Researcher: The target is a carboxypeptidase regulatory-like domain-containing protein from Flavobacteriaceae.

Target sequence: MRQLSFLLILAVICSCNKNNNDDGAIFCTEEFVYGLQVTVRDANTSAVLTAGEVTVTVTDGNYSETLEFFDTVFLGAGERAGNYIITISGSNYQTFNSNTVTVSRTEDDCHVITEVLAFTVQPN

Starting minibinder: DIEFPKKVKIGGKDYYLQLFKDPDDPNIYVLRILYEKDGKIVARFFYFPKEEKEKVRALLEKL

Structure prediction before any mutation:
């Protein structure tokens, strides 16, 4: 009953705008894939840090994005391949900069391949 | 500004439902559904006119 209700809700929501871009070409899944999934921990306590404690920004040349916090991870670079430098900062933490992280696309070019990363940051 | 954060379990799997205004079009609302797939978080986006917001919210509340 709940799964059927959920499917009916999805069908109603999708009915107008989408679409069916099925014209006989290669079909991509409609999932939105993040290029970066970043866990941040305090280097001393190992506590998972949140958006209230740190900001996670990424750059790829002139492109810049602040990652969105969801549950226990920071997410971003949605469907965007690139060569990212990740910067983690917060008022109680020393600023951290990563090495270059390359986000690539799948062979069929439908999505990016998520880079799942974990960093520790040093408290002041 | 997420207006309706809700977690539901369907078939033993958690789905996170979020409802918010489209940042680029004031007449559009967005339903974002997030879930784990193979250890990674993925999303689906559904767009609808703001006039349908309360109908959508009411349907989601029944889950």
């Amino acid at each position: 009953m709940r799964q059927l209700s959920f499917l009916l809700i999805l069908a109603v929501i999708c009915s107008c705008n989408k679409n069916n871009n099925d014209d006989g070409a290669i079909f991509c899944t409609e999932e939105f894939v993040y290029g970066l999934q970043v866990t941040v921990r305090d280097a001393n306590t190992s506590a998972v840090l949140t958006a209230g404690e740190v900001t996670v920004t990424v750059t790829d040349g002139n492109y810049s994005e602040t990652l969105e916090f969801f549950d226990t991870v920071f997410l971003g670079a949605g469907e965007r391949a690139g060569n990212y430098i990740i910067t983690i900062s917060g008022s109680n933490y020393q600023t951290f900069n990563s090495n270059t992280v390359t986000v690539s696309r799948t062979e069929d070019d439908c999505h990016v391949i998520t880079e799942v990363l974990a960093f520790t940051v040093q408290p002041n | 500004d997420i207006e309706f954060p809700k977690k539901v379990k369907i078939g033993g799997k958690d789905y996170y439902l979020q409802l918010f205004k489209d940042p680029d079009d004031p007449n559009i609302y967005v339903l974002r559904i997030l879930y784990e797939k193979d250890g990674k978080i993925v999303a689906r986006f559904f767009y609808f006119p703001k006039e349908e917001k309360e109908k959508v919210r009411a349907l989601l509340e029944k889950l």

Modeller: All structures and binding effects here come from computation, not measurement.

Researcher: Does changing the binder's V to F at position 56 and L to M at position 60 hurt or help binding?

Modeller: Neither, by prediction, so the starting design remains the current lead. In the binder's helix, V56 grazes target I13 and L60 grazes target I9. The binder shifts and neither replacement makes a lasting contact, suggesting that those light touches contribute little.

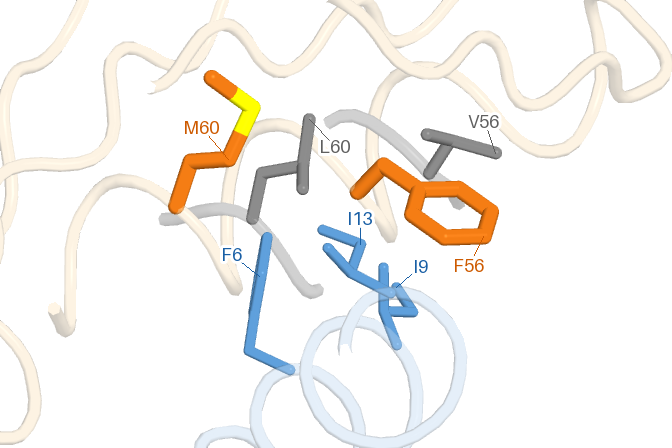
V to F at position 56 and L to M at position 60, with old side chains gray, new ones orange, and target F6, I9 and I13 blue. Here and below, any dashes link polar atoms that lie close in one sampled model; the text counts only contacts that most of the models share.

Researcher: With L to A at position 17 and F to G at position 48, does it bind less or more avidly?

Modeller: Less avidly, the prediction says. Position 17, in the binder's second strand, has no regular target contact either way, while glycine in the fourth removes a light touch on target I13. Losing two large hydrophobic side chains may destabilize the binder's own sheet.

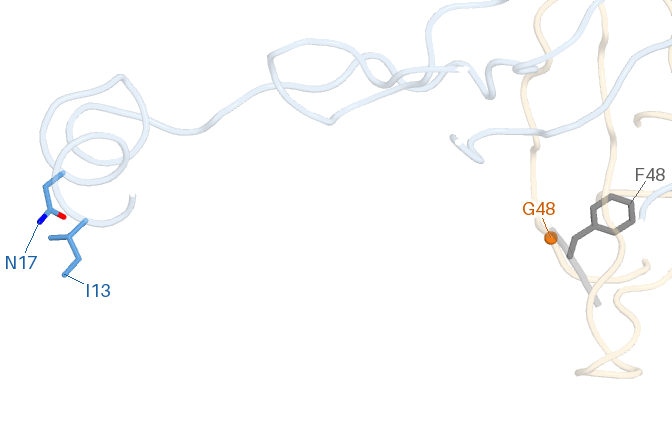
F to G at position 48, with target I13 and N17.

Researcher: How does K to P at position 40 look?

Modeller: Unremarkable, with predicted binding unchanged. Lysine in this binder loop rests against target T114 and V116. Proline keeps only T114, so the V116 contact seems dispensable.

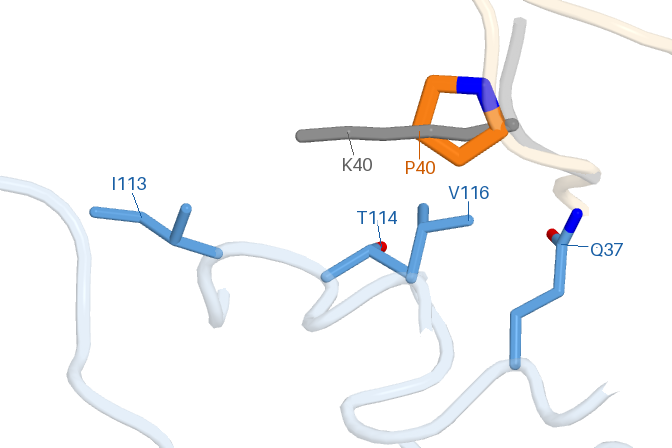
K to P at position 40, with target T114 and V116.

Researcher: Do K to R at position 37 and K to D at position 40 leave binding intact?

Modeller: No, they impair predicted binding. In the binder's loop, arginine retains the salt bridge to target E31 but loses lysine's packing against it. Aspartate holds target T114 and lets go of V116. Either change could be responsible.

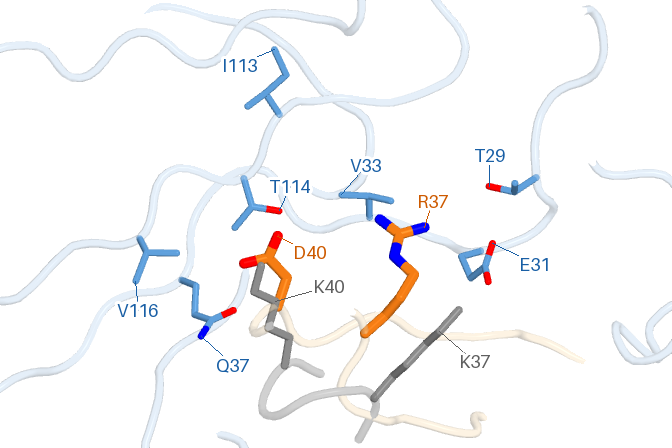
K to R at position 37 and K to D at position 40, with target E31, T114 and V116.

Researcher: Does Y to T at position 16 hurt or help?

Modeller: It helps predicted binding, and this becomes the current lead. Both residues lie against target F70 from the binder's second strand. Threonine favors strands and may fit more easily, though the contacts don't establish why it wins. The binder also shifts, bringing its K62 near the like-charged target R2.

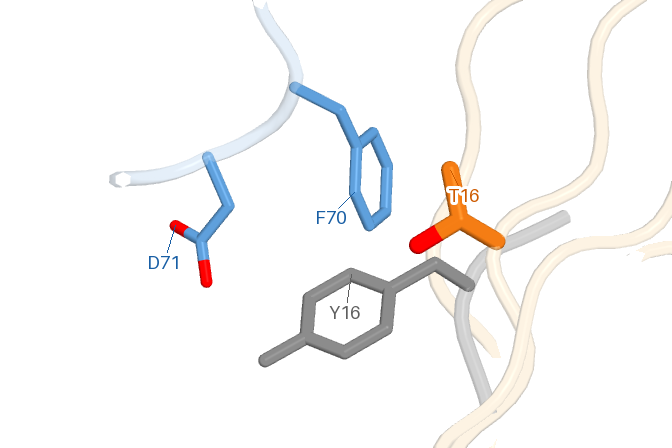
Y to T at position 16, with target F70 and D71.

Researcher: On that lead, do I to L at position 33 and I to L at position 41 make binding less or more avid?

Modeller: Less avid, as modelled. Binder position 33 has no persistent target contact in either form. Position 41 keeps its backbone hydrogen bond to target Q37 and its packing against target F70 and L75. Both sit in strands, which may prefer isoleucine's branching near the backbone.

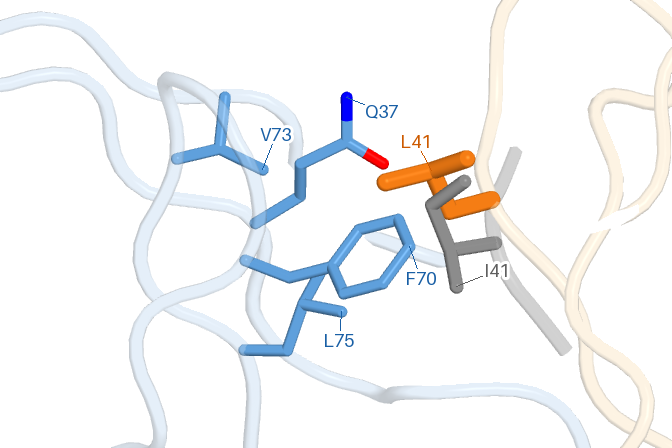
I to L at position 41, with target Q37, F70 and L75.

Researcher: How does L to I at position 19 look?

Modeller: Expected binding is about the same. Neither side chain engages the target from this spot in the binder's second strand, and the swap preserves size and hydrophobicity.

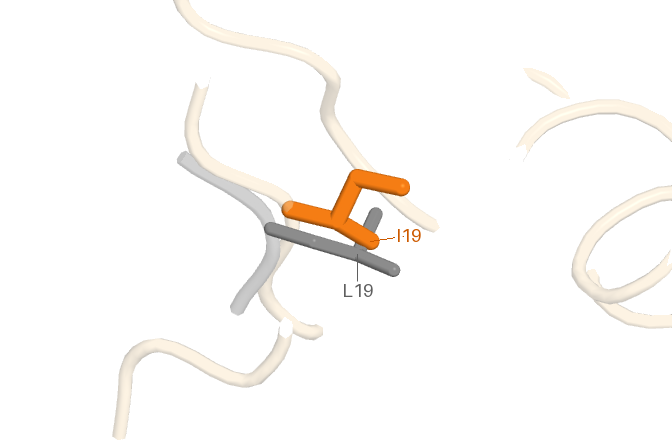
L to I at position 19, with no target residue near enough to draw.

Researcher: Does binding survive Y to H at position 35 and A to I at position 43?

Modeller: No, predicted binding is severely impaired. In the lead, binder Y35 hydrogen-bonds to target E31, while binder A43 pairs backbone to backbone with target F32 and nestles against F32 and Y34. The variant cannot be placed reliably, so its contacts are unknown. Bulky isoleucine might disrupt that pairing, but histidine could share the blame.

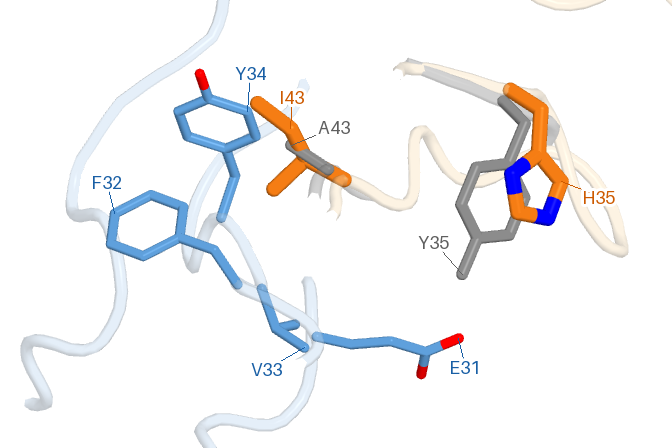
Y to H at position 35 and A to I at position 43, with target E31, F32 and Y34.

Researcher: Does R to Y at position 44 hurt or help?

Modeller: Neither, by prediction. Arginine in the binder's fourth strand touches target S15, E30 and E31 and forms a salt bridge with E30. Tyrosine keeps only the E30 packing, so the charge pair appears optional.

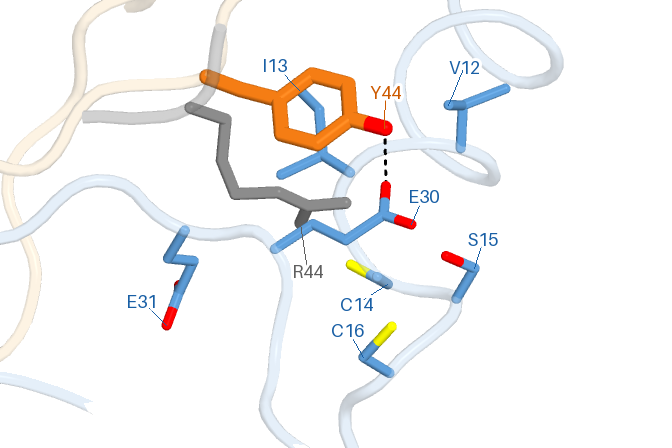
R to Y at position 44, with target S15, E30 and E31.

Researcher: Is binding less or more avid with K to R at position 37 and F to P at position 45?

Modeller: Less avid, as computed. Arginine again keeps the salt bridge to target E31 without the packing. Proline still meets target F32, but neighboring binder R44 loses its hold on target E30. Proline lacks a backbone NH and may distort the fourth strand, although this round cannot separate the two changes.

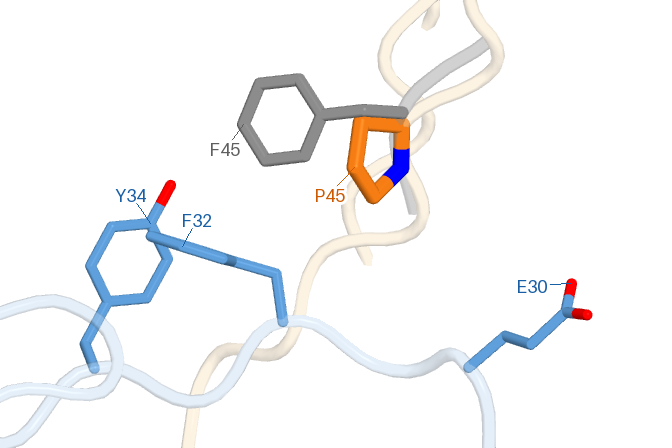
F to P at position 45, with target E30, F32 and Y34.

Researcher: How does L to M at position 59 look?

Modeller: Unremarkable, with modelled binding unchanged. In the current lead this helix position makes no consistent target contact, and methionine adds none.

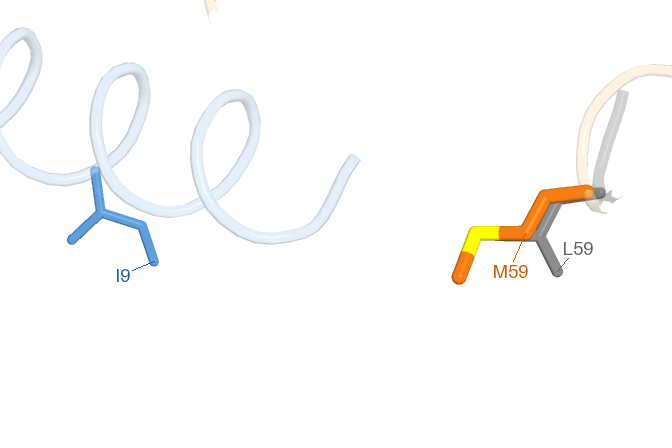
L to M at position 59, with target I9.

Researcher: Does F to Y at position 46 leave binding intact?

Modeller: Yes, essentially untouched in the prediction. This fourth-strand position loses its contact with target I13, while the binder shifts and its L34 meets target Y34, which may compensate.

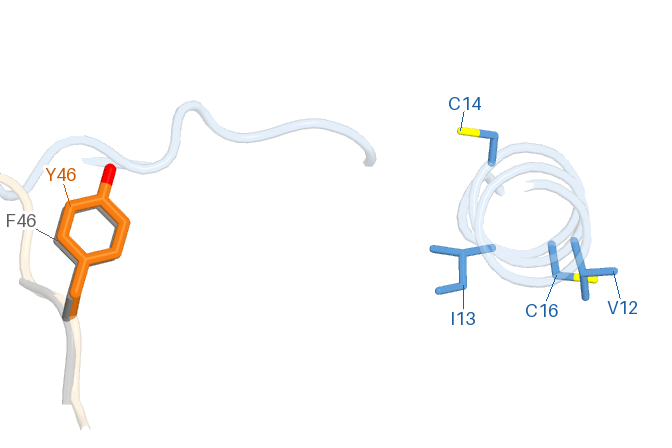
F to Y at position 46, with target V12 and I13.

Researcher: Does A to S at position 43 hurt or help?

Modeller: Neither, as modelled. Serine preserves the backbone pairing with target F32 and the packing against target Y34. It trades packing against F32 for a hydrogen bond to Y34. A small polar side chain seems to fit here, without a net benefit.

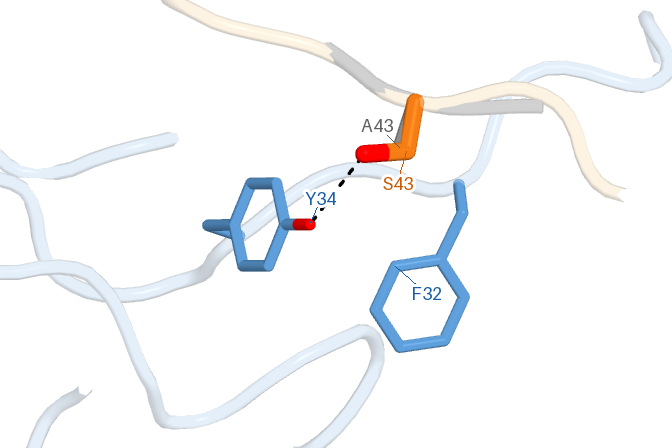
A to S at position 43, with target F32 and Y34.

Researcher: With K to H at position 40 and F to I at position 46, does it bind less or more avidly?

Modeller: About equally, by prediction. Histidine retains target T114 but not V116, and isoleucine loses touch with target I13. Binder Y35 also gives up its hydrogen bond to target E31, so none of those lost contacts looks essential.

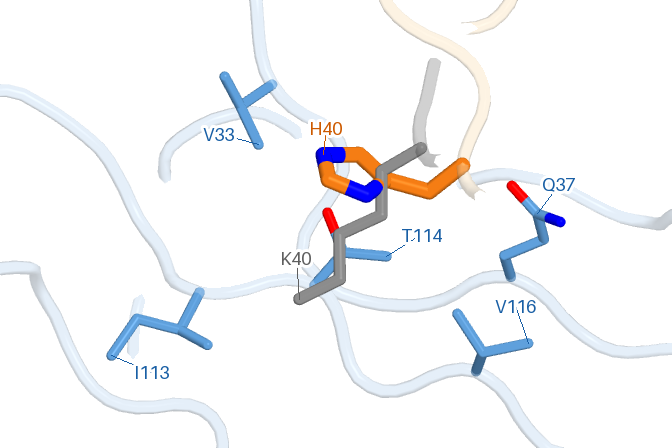
K to H at position 40, with target T114 and V116.

Researcher: How does K to N at position 40 look?

Modeller: Computed binding holds level. Asparagine also touches target T114 without V116, so this loop position apparently needs neither lysine's length nor its charge.

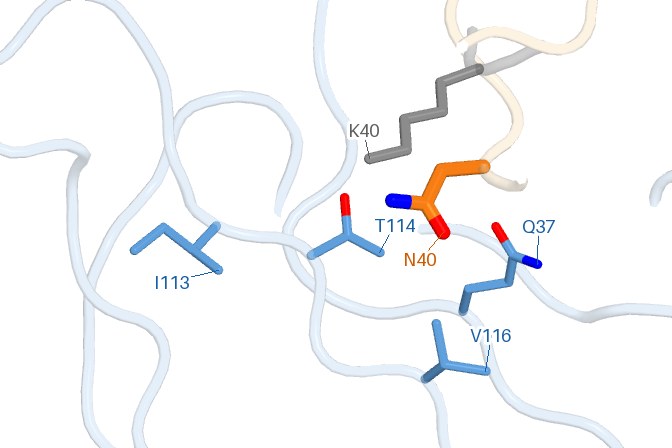
K to N at position 40, with target T114 and V116.

Researcher: Do Y to V at position 35 and K to P at position 40 leave binding intact?

Modeller: No, predicted binding weakens. Valine in the third strand cannot hydrogen-bond to target E31, while proline here keeps both target T114 and V116. Proline alone was neutral on the starting design, which casts suspicion on valine. Other variants lose that hydrogen bond harmlessly, however, so its loss is an incomplete explanation.

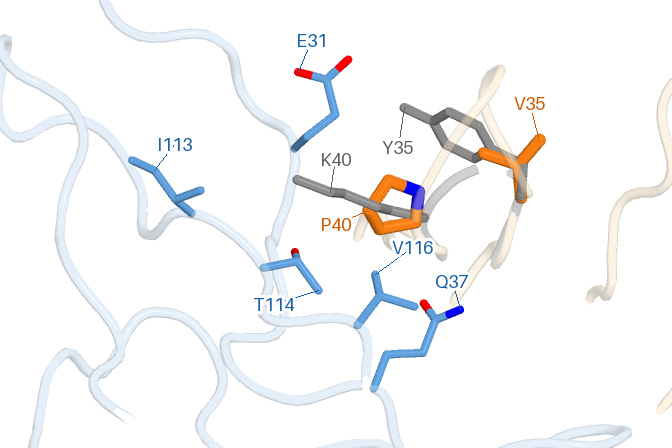
Y to V at position 35 and K to P at position 40, with target E31, T114 and V116.

Researcher: Do Y to T at position 35 and F to I at position 46 hurt or help?

Modeller: Neither, as computed. Threonine also drops the bond to target E31, and isoleucine this time stays against target I13. Threonine resembles valine in shape, so polarity may matter at position 35, but the accompanying changes differ.

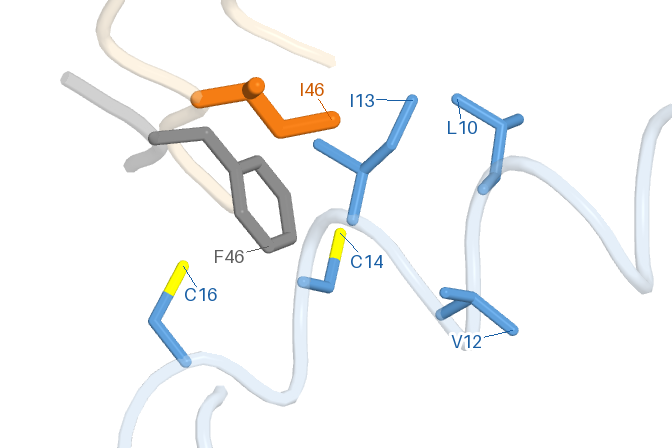
F to I at position 46, with target L10, V12 and I13.

Researcher: Is binding less or more avid with K to P at position 40 and K to E at position 55?

Modeller: More avid, by prediction, and both changes enter the current lead. Proline touches target T114 but not V116. Binder V42 gains contact with target V33, while binder Y35 loses its bond to target E31. Helix position 55 has no stable target contact before or after. Proline may stiffen the loop and glutamate may improve the binder's charge balance, but neither can be credited alone.

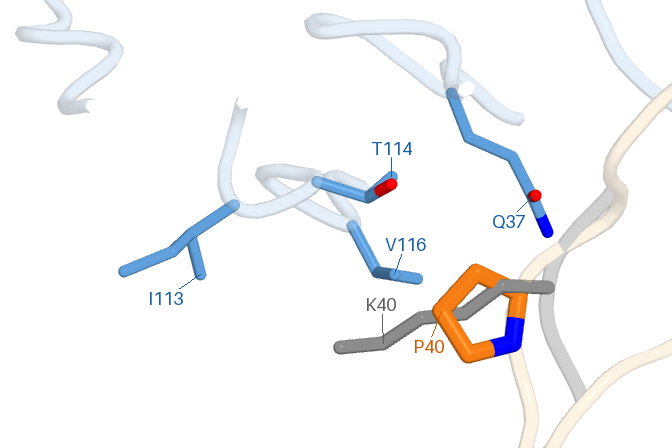
K to P at position 40, with target T114 and V116.

Researcher: How does V to K at position 42 look on that lead?

Modeller: Poor; predicted binding deteriorates. Valine in the fourth strand sits against target E31 and V33. Lysine keeps only V33 and forms no salt bridge with E31, and binder R44 loses its E31 contact too. Compact packing seems more useful here than an opposite charge.

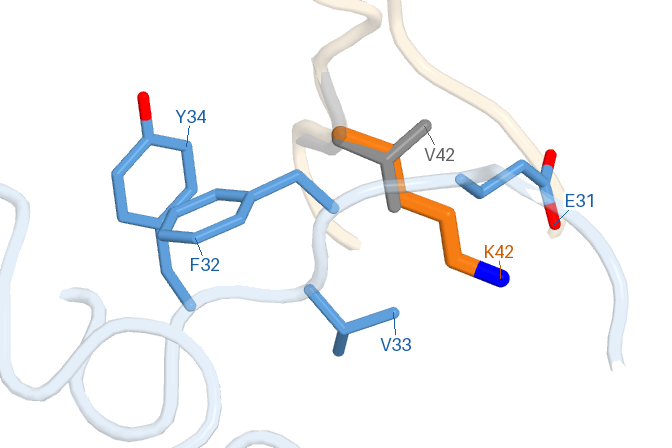
V to K at position 42, with target E31 and V33.

Researcher: Which design comes out best overall?

Modeller: The best predicted binder carries Y to T at position 16, K to P at position 40 and K to E at position 55.

Final sequence: DIEFPKKVKIGGKDYTLQLFKDPDDPNIYVLRILYEKDGPIVARFFYFPKEEKEEVRALLEKL

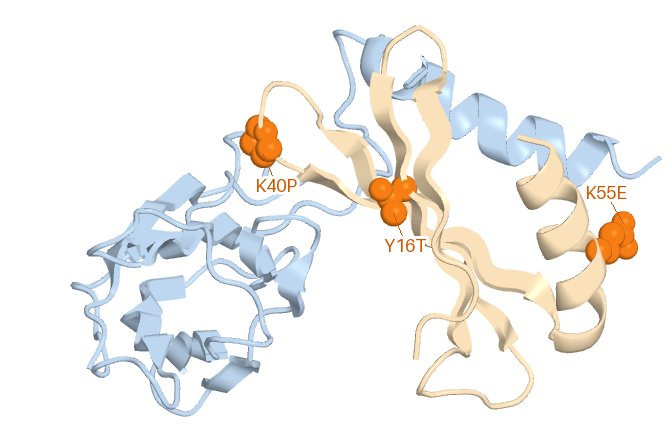
The final complex, with the target pale blue, the binder pale orange and side chains that differ from the start as orange spheres.

Researcher: What does this target want from a binder?

Modeller: The predictions favor an interface built on the binder's fourth strand, with backbone hydrogen bonds from position 41 to target Q37 and from 43 to target F32. They favor isoleucine at 41 against target F70 and L75, valine at 42, and a small residue, alanine or serine, at 43. Around that center, binder F45 meets target F32, and binder T16 and L34 cover target F70, with threonine preferred to tyrosine at 16. Binder K7, R32, K37 and R44 pair with target D71, E68, E31 and E30, respectively, though tyrosine can replace R44. Binder positions 40 and 46 are fairly permissive, and P40 is favored together with E55.

The predictions argue against lysine at binder position 42. Less certainly, because the evidence comes from paired changes, they disfavor bulk at 43, proline at 45, arginine at 37, valine or histidine at 35, leucines at 33 and 41, and stripping the large hydrophobic side chains from 17 and 48.